# Changing a minibinder against bacteriohemerythrin

The target is bacteriohemerythrin from Bacteroidales.

Target sequence: MKIVEWSPKYSVSIKSIDDDHIKLLNTINKLFDSISKGKANAVIYDILNELEQYSNFHFNREETFFRQTNYPESVEHIKEHEAFKQKIQEIKKEVSDNKSIAIPELLGFLSSWLKDHIANSDKAYEEHFKKHGVV

Starting binder: QSSDRIGGYTREELRRLKRRYRRVLRAYFASEPGSPESRRLRRERIELERELARIYAAAIREAQQ

The two are predicted to dock like this:
């Protein structure tokens, strides 16, 4: 069941990055589904590891393009990436410490962060990457 | 009617709360980024997430007794 579906409004006109964003948004669907099925504790650590892998891969792709194109706002954008990675590590520790409910908070964090980051910060590089031949 | 309330909610009320959360979360992602509607939905979404977190924490404590 999909809570979040991809929309062209989130596109940055770069297929590899749009595909990354689709995978990241789909983790929201997985987390909600785990809550709905009552299996959140059994699968939460695997979902967090998947989220970490997808986001690290995606951030590395963007940061490579920042370096290749000398993106002027790269420093502030990378700070957003580092804050996300730090927050994910904090949440993984909470789950490892057997804290009883992390998943609604994780959904809240992901929902706010992914929508704002994709719609604002990632959209901001769209024209720059296009001008520099990133496709 | 049982007194099987968790965090002040019956099973039926919790199902309705989850359905409302699902609709709000879906609408949040469908809303125009940065719009007044998106900001309103974000606030409602956060309120529902806090309530769900409270209910689930209460459920865990009651199951552990």
């Amino acid at each position: 069941m999909k809570i979040v579906e991809w929309s062209p409004k989130y596109s940055v006109s770069i297929k590899s990055i749009d595909d990354d964003h689709i995978k990241l948004l789909n983790t929201i669907n997985k987390l909600f589904d785990s809550i709905s099925k009552g299996k959140a504790n059994a699968v939460i650590y695997d979902i967090l590891n998947e989220l970490e892998q997808y986001s690290n891969f995606h951030f590395n792709r963007e940061e490579t393009f920042f370096r290749q194109t000398n993106y002027p706002e790269s420093v502030e954008h990378i700070k957003e990436h580092e804050a996300f990675k730090q927050k994910i590590q904090e949440i993984k520790k909470e789950v490892s410490d057997n804290k009883s409910i992390a998943i609604p908070e994780l959904l809240g964090f992901l929902s706010s962060w992914l929508k704002d980051h994709i719609a604002n910060s990632d959209k901001a590089y769209e024209e720059h990457f296009k001008k520099h031949g990133v496709v | 009617q049982s007194s099987d309330r968790i965090g002040g909610y019956t099973r039926e009320e919790l199902r309705r709360l989850k359905r409302r959360y699902r609709r709000v979360l879906r609408a949040y992602f469908a809303s125009e980024p940065g719009s007044p509607e998106s900001r309103r939905l974000r606030r409602e979404r956060i309120e529902l997430e806090r309530e769900l977190a409270r209910i689930y924490a209460a459920a865990i404590r009651e199951a552990q007794q």

All structures and binding outcomes described here are computed predictions, and none has been measured.

1. The first design makes Tyr21Trp and Tyr28Ala in the binder's first helix and Ser38Pro in its second. Tyr21 rests against target Phe32 and Leu107. Tyr28 lies on target Ser111 and Lys115 and hydrogen-bonds through its backbone to that lysine, which Ser38 only grazes. Modelled with the target, this variant is seemingly a far weaker binder than the starting design, which remains the current lead. No reliable pose emerges. Lost packing at 28, crowding at 21 or a proline in a helix could each be responsible.

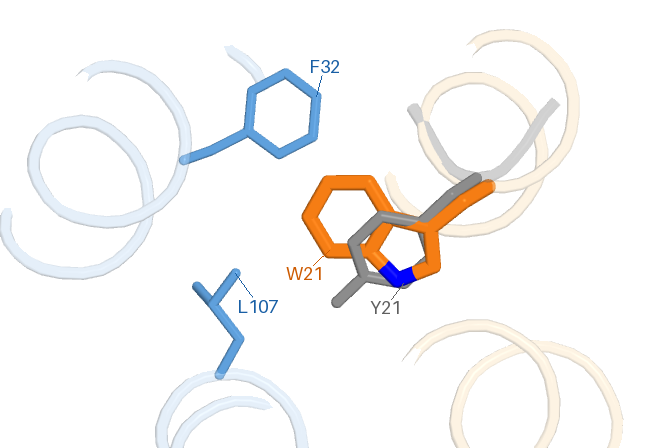
Tyr21Trp is overlaid on the starting pose near target Phe32 and Leu107, with the old side chain gray, the new one orange and target residues blue. These views use one predicted model apiece and draw its polar contacts as dashes; the text goes by what most predictions agree on, which may be fewer bonds.

2. Next come Glu32Leu in the binder's loop, and Arg45Tyr and Ala53Pro in its second helix. Glu32 brushes target Lys9, Arg45 hydrogen-bonds to target Ser112 and the Gly108 backbone, and Ala53 touches target Pro104. The binder with these changes is a far weaker predicted hit than the current lead. Its placement is uncertain, but tyrosine may be unable to replace arginine's hydrogen bonds, and proline may distort the helix.

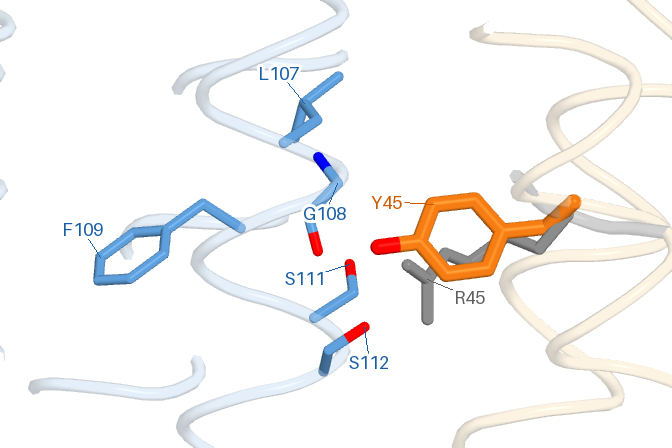
Arg45Tyr is overlaid on the earlier pose beside target Gly108, Ser111 and Ser112.

3. Tyr56His and Ile60Leu alter the far end of the second helix, where Tyr56 lies against target Ile35 and Pro104, and Ile60 just reaches target Ser100. Against the target, this form is predicted to perform worse than the current lead. There is no dependable complex to inspect, though the smaller, more polar histidine plausibly covers those two nonpolar residues less well.

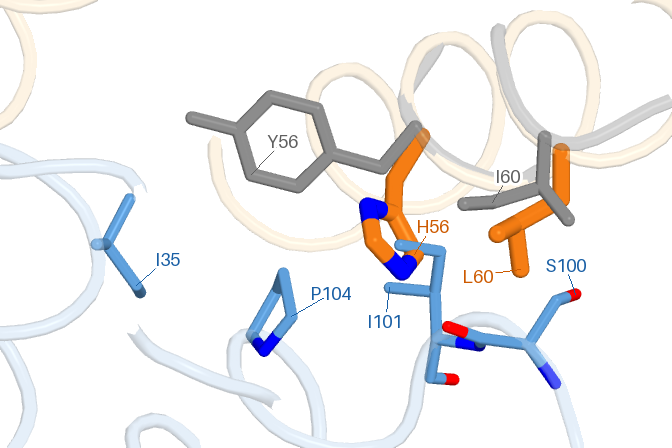
Tyr56His and Ile60Leu are overlaid on the earlier pose with target Ile35, Ser100, Ile101 and Pro104.

4. This design combines Lys18Tyr, Phe29Leu and Ser38Asp. Lys18 skims target Phe32 and Ile35, and Ser38 skims target Lys115. Phe29 sits among target Val4, Leu25, Ile28, Ser111 and Lys115, its backbone bonded to target Tyr10. With these changes, the modelled association seems to improve, and the design becomes the current lead. Tyr18 meets target Ser36, Leu29 keeps target Val4 while its backbone bonds to target Lys9, and Asp38 forms a salt bridge with target Lys115. That charge pair is an appealing explanation, although no change is tested alone.

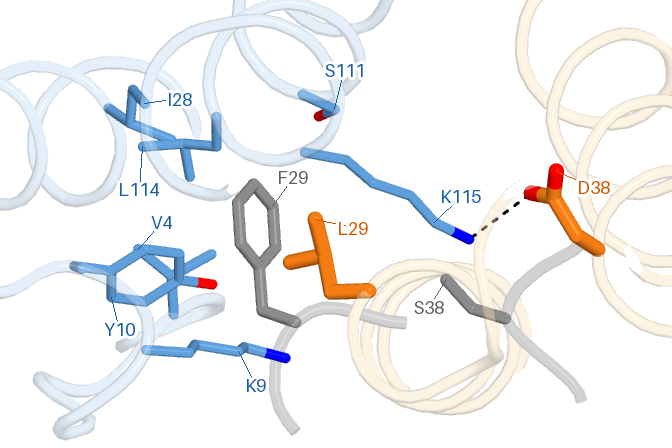
Phe29Leu and Ser38Asp are shown with target Val4, Lys9, Tyr10 and Lys115.

5. Arg45Leu and Ala53Trp make the second helix more hydrophobic. Arg45 lies over target Gly108 and bonds to target Ser112, while Ala53 now touches target Ile101 and bonds through its backbone to target Ser100. So, set against the current lead, the variant is predicted to bind more weakly. Trp53 covers target Ile101 and Pro104 without the backbone bond, and Leu45 finds no lasting partner. The added packing apparently fails to repay the lost hydrogen bonds.

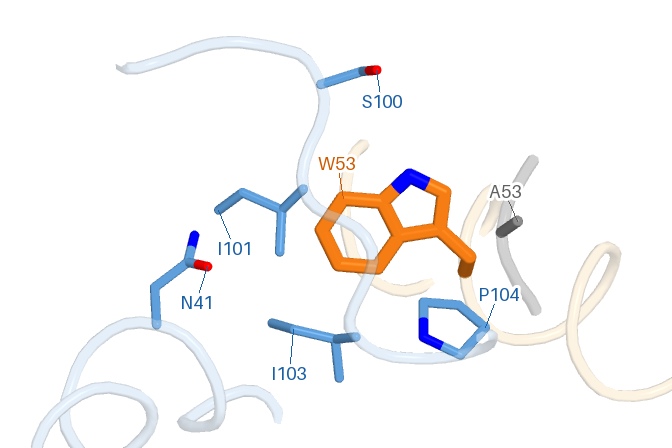
Ala53Trp is shown with target Ser100, Ile101 and Pro104.

6. Leu29Lys and Ile60Asp put a charge on each helix. Leu29 contacts target Val4 and bonds through its backbone to target Lys9, while Ile60 rests on target Ser100. My read of the prediction is probably a large loss in affinity relative to the current lead. No convincing pose is found. Lysine at 29 would face nonpolar groups and nearby target lysines, a likely penalty, though Asp60 may contribute too.

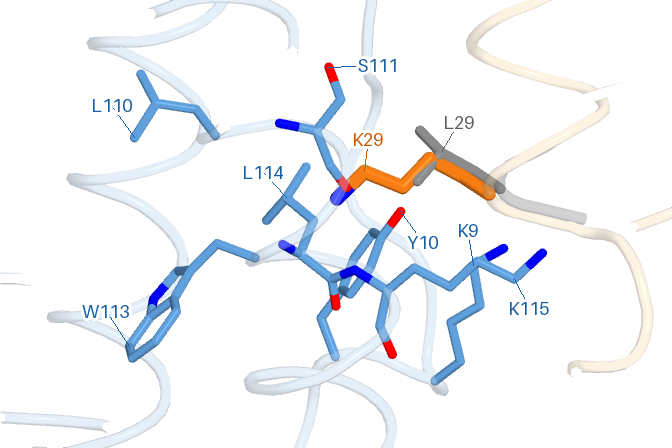
Leu29Lys is overlaid on the earlier pose among target Lys9, Tyr10, Leu114 and Lys115.

7. Arg45Glu and Glu49Val sit one helical turn apart. Arg45 engages target Gly108 and Ser112, whereas Glu49 hardly reaches target Pro104 and Gly108. In the modelled complex, the variant is seemingly a weaker binder than the current lead. Glu45 hydrogen-bonds to target Ser111 and Val49 meets target Pro104, but binder Leu52 leaves that proline and binder Arg42 loses its salt bridge to target Asp116. Reversing the charge at 45 may shift how the helix sits.

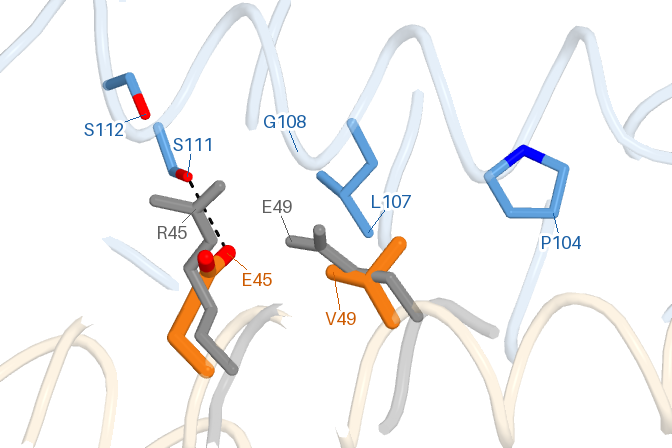
Arg45Glu and Glu49Val are shown with target Pro104, Gly108, Ser111 and Ser112.

8. Asp38Gln, Arg45Leu and Glu49Ile replace three charged residues. Asp38 pairs with target Lys115, Arg45 bonds to target Ser112, and Glu49 lightly touches target Pro104 and Gly108. This binder comes out as a much weaker computed hit than the current lead. It cannot be placed with confidence, perhaps because the second helix gives up two polar anchors at once.

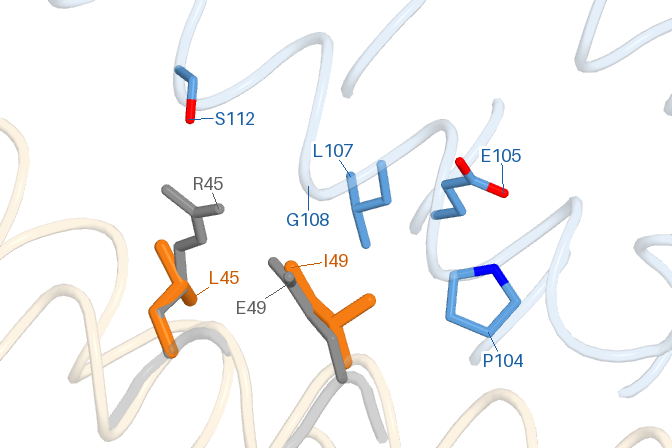
Glu49Ile and Arg45Leu are overlaid on the earlier pose near target Pro104, Gly108 and Ser112.

9. Tyr28Phe and Leu52Phe put a phenylalanine in each helix. Tyr28 lies along target Ser111, Ser112 and Lys115, and Leu52 leans on target Pro104. Against the target, this form is predicted to perform on a par with the current lead, and neither change is kept. Phe28 retains target Ser112 and Lys115, including the backbone bond, and Phe52 stays on the proline. The tyrosine hydroxyl at 28 therefore looks dispensable.

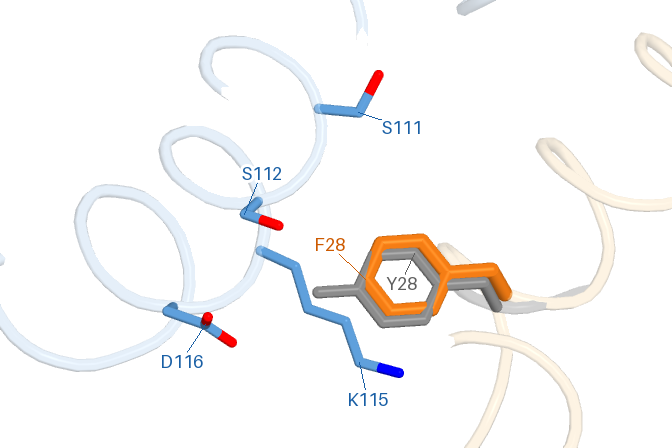
Tyr28Phe is shown with target Ser111, Ser112, Lys115 and Asp116.

10. Here the changes are Leu29Ser and Arg42Ile. Leu29 nestles against target Val4, and Arg42 makes the salt bridge to target Asp116. With this pair, the computed association seems to deteriorate sharply from that of the current lead. The model settles on no trustworthy arrangement. Serine offers little nonpolar surface and isoleucine cannot pair with a carboxylate, so either loss could matter.

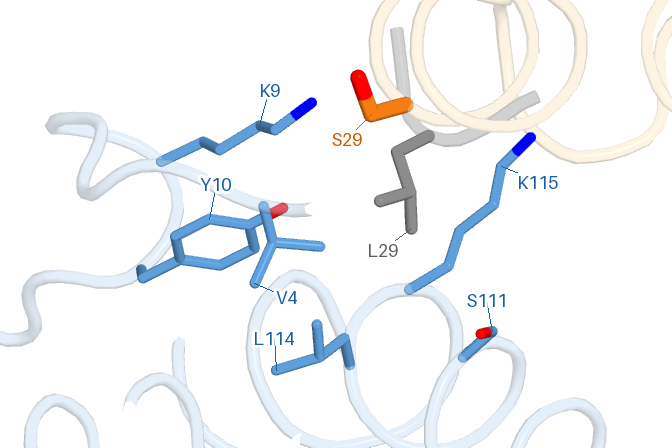
Leu29Ser is overlaid on the earlier pose near target Val4, Lys9, Ser111 and Leu114.

11. Glu49Ile is paired with Tyr56Trp. Glu49 sits at the fringe of target Pro104 and Gly108, while Tyr56 touches target Ser100 and hydrogen-bonds to the backbone of target Ile35. So, compared with the current lead, the variant is expected to bind less tightly. Ile49 reaches the proline, and Trp56 spreads over target Gly38, Ala40, Asn41, Ser100 and Ile103. However, the tyrosine's hydrogen bond disappears and binder Arg45 slips off target Gly108, which may outweigh the broader contact.

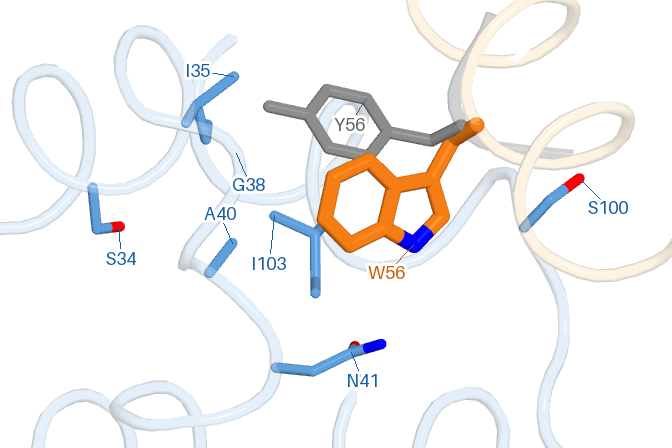
Tyr56Trp is shown with target Ile35, Gly38, Ala40, Asn41, Ser100 and Ile103.

12. Leu25Phe and Arg45Phe introduce two aromatic rings. Binder Leu25 touches target Ile3, and Arg45 spans target Gly108 and Ser112. Modelled alongside the target, this variant appears to be a weaker binder than the current lead. Its contacts cannot be assigned reliably. Phenylalanine cannot supply the side-chain hydrogen bond at 45, and it may also be too bulky at 25.

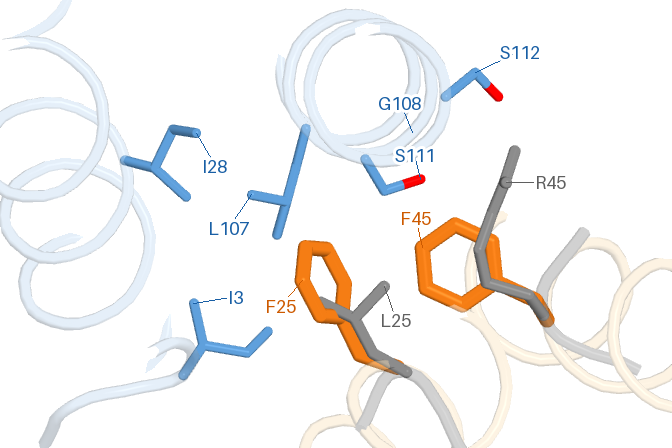
Leu25Phe and Arg45Phe are shown with target Ile3, Leu107, Gly108 and Ser112.

13. Arg22Phe and Tyr28Met both fall in the first helix. Arg22 lies on target Ile3 and bonds to the backbone of target Lys2, while Tyr28 covers target Ser111, Ser112 and Lys115. The resulting binder is a far stronger predicted hit and becomes the current lead. Phe22 settles against target Phe32, Ile35 and Leu107, and Met28 keeps target Ser111 and the backbone bond to Lys115. Binder Tyr21 also gains hydrogen bonds to the target backbone at Pro104 and Gly108. Covering a hydrophobic patch with a ring probably helps, but the two changes cannot be credited separately.

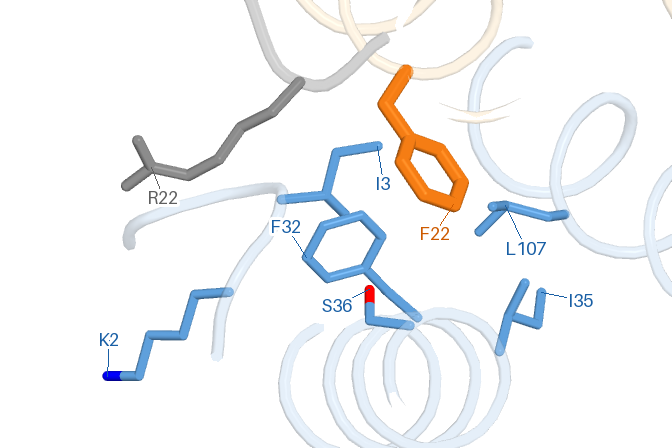
Arg22Phe is shown with target Lys2, Ile3, Phe32, Ile35 and Leu107.

14. This design joins Arg45Lys with Leu52Phe. Arg45 hydrogen-bonds to target Ser112 and the Gly108 backbone, and Leu52 sits on target Pro104. Against the target, this form is predicted to perform better than the current lead, and takes its place. Lys45 preserves both bonds, Phe52 remains on the proline, and binder Tyr21 now rests there too. Leu52Phe was part of the neutral design 9, which hints at a role for lysine, but the surrounding sequence differs and closer packing around the proline could also explain the gain.

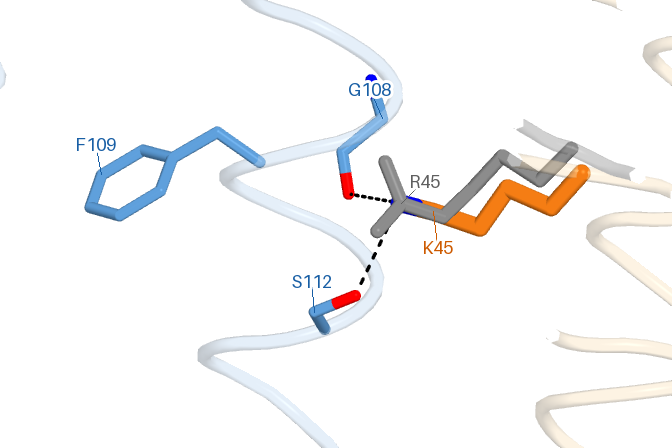
Arg45Lys is shown with target Gly108, Phe109 and Ser112.

15. Leu25Met, Met28Thr and Asp38Gln arrive together. Binder Leu25 contacts target Ile3 and Leu107, Met28 lies on target Ser111, and Asp38 pairs with target Lys115. I read the computed result as a probable steep loss in affinity from the current lead. No well-defined complex results. Glutamine cannot keep the salt bridge, and the short, branched threonine is a poor helix former, so there are at least two plausible causes.

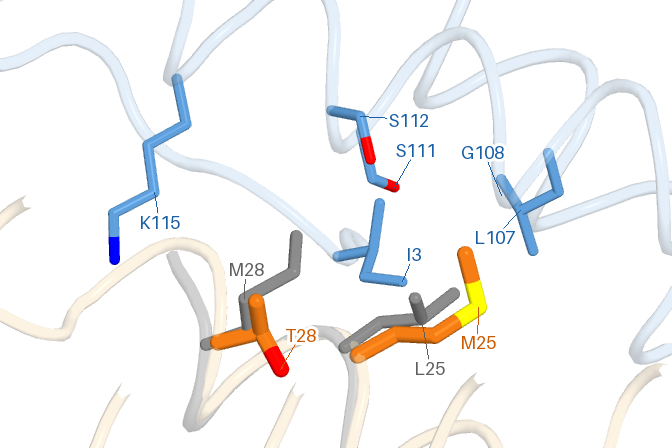
Leu25Met and Met28Thr are overlaid on the earlier pose with target Ile3, Leu107, Ser111 and Lys115.

16. Phe22Tyr adds a hydroxyl and Asp38Met removes a charge. Phe22 covers target Phe32, Ile35 and Leu107, while Asp38 holds target Lys115. The variant, modelled in complex, is seemingly a much weaker binder than the current lead. It adopts a different pose, in which Tyr22 hydrogen-bonds to target Glu105 and Met38 has no consistent contact. The hydroxyl may be unwelcome on the nonpolar patch, or the missing salt bridge may let the binder move.

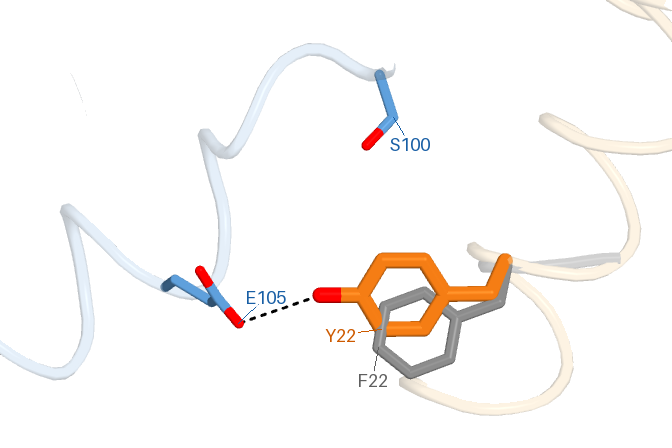
Phe22Tyr is shown near target Ser100 and Glu105, with the earlier binder overlaid on the new pose.

17. Glu32Trp and Ile60His lie at opposite ends of the interface. Glu32 makes only glancing contact with target Lys115, and Ile60 touches target Asn98. With these changes, the predicted association seems to hold, and the current lead stays. Trp32 is as loosely engaged as the glutamate was, and His60 keeps target Asn98. Both positions are probably peripheral enough to accept these side chains.

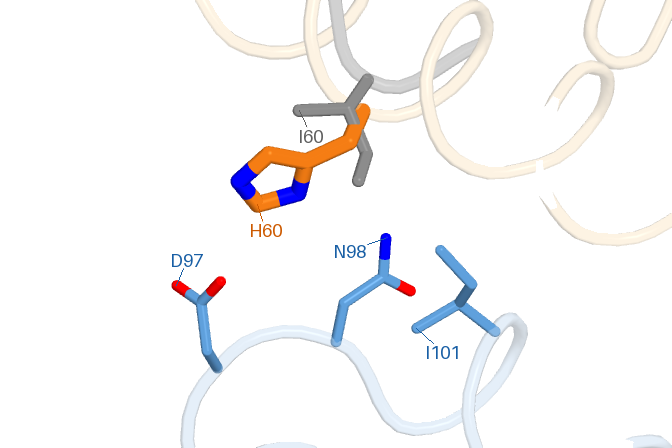
Ile60His is shown with target Asp97, Asn98 and Ile101.

18. Glu32Asp is combined with Lys45Phe. Glu32 brushes target Lys115, and Lys45 bonds to target Ser112 and the Gly108 backbone. So, next to the current lead, the variant is predicted to bind far more weakly. Asp32 has no stable partner, and Phe45 still lies on the glycine but makes neither hydrogen bond. Since position 32 had so little contact to lose, those missing bonds are the likelier cause.

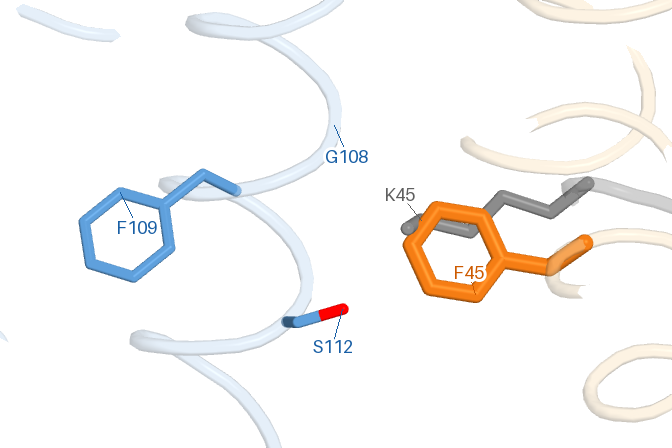
Lys45Phe is shown with target Gly108, Phe109 and Ser112.

19. This design makes Phe22Leu, Tyr56Trp and Ile60Leu. Phe22 contacts target Phe32, Ile35 and Leu107, Tyr56 rests on target Ser100 and Ile101, and Ile60 meets target Asn98. My read of the model is probably a loss in affinity against the current lead. Leu22 no longer reaches target Leu107, Trp56 keeps only target Ile101, and Leu60 has no persistent contact. Binder Tyr21 also loses its bond to target Gly108. Several small losses may be adding up.

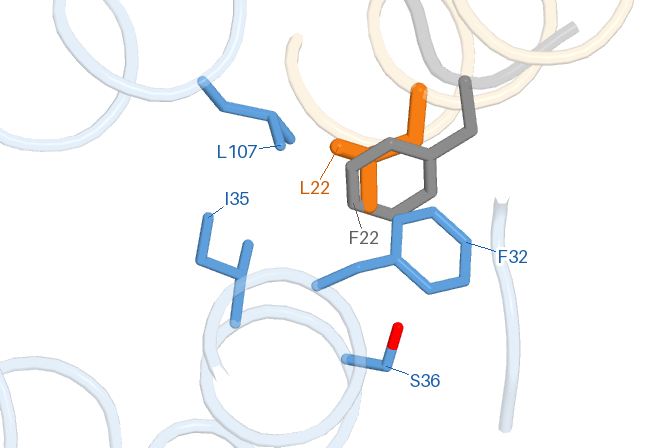
Phe22Leu is shown with target Phe32, Ile35, Ser36 and Leu107.

The best design overall is design 14, which is predicted to bind far better than the start and has a confidently modelled interface. It carries Lys18Tyr, Phe29Leu and Ser38Asp from design 4, Arg22Phe and Tyr28Met from design 13, and its own Arg45Lys and Leu52Phe.

Final binder: QSSDRIGGYTREELRRLYRRYFRVLRAMLASEPGSPEDRRLRREKIELEREFARIYAAAIREAQQ

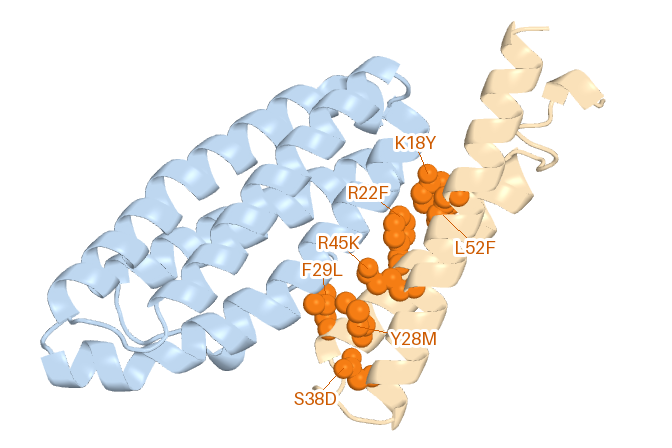
The whole final complex is shown with the target pale blue, the binder pale orange and the side chains that differ from the start as orange spheres.

Along the binder's first helix, the predictions favor mostly nonpolar side chains of the appropriate size. These are phenylalanine at 22 on target Phe32, Ile35 and Leu107, tyrosine at 18 on target Ile35, leucine at 25 on target Ile3 and Leu107, and leucine at 29 by target Ser111 and Leu114. Position 28 accepts methionine or an aromatic ring, and tyrosine at 21 adds hydrogen bonds to the target backbone.

Along the second helix, they favor specific polar partners: aspartate at 38 for target Lys115, arginine at 42 for target Asp116, and lysine or arginine at 45 to donate hydrogen bonds to target Gly108 and Ser112. Farther along, phenylalanine or leucine at 52 covers target Pro104, and designs with tyrosine at 56 fare better than those with histidine or tryptophan. Binder positions 32 and 60 allow some variety.

Because every design alters several residues, the cautions are inferences from recurring patterns. The predictions disfavor removing those salt bridges, placing a hydrophobic or acidic residue at 45, making 29 polar, shortening 28 to alanine or threonine, and putting proline in the second helix. Extra hydrophobic bulk at 49, 53 or 56 can add contacts, but the designs that carry it are all predicted to bind more weakly.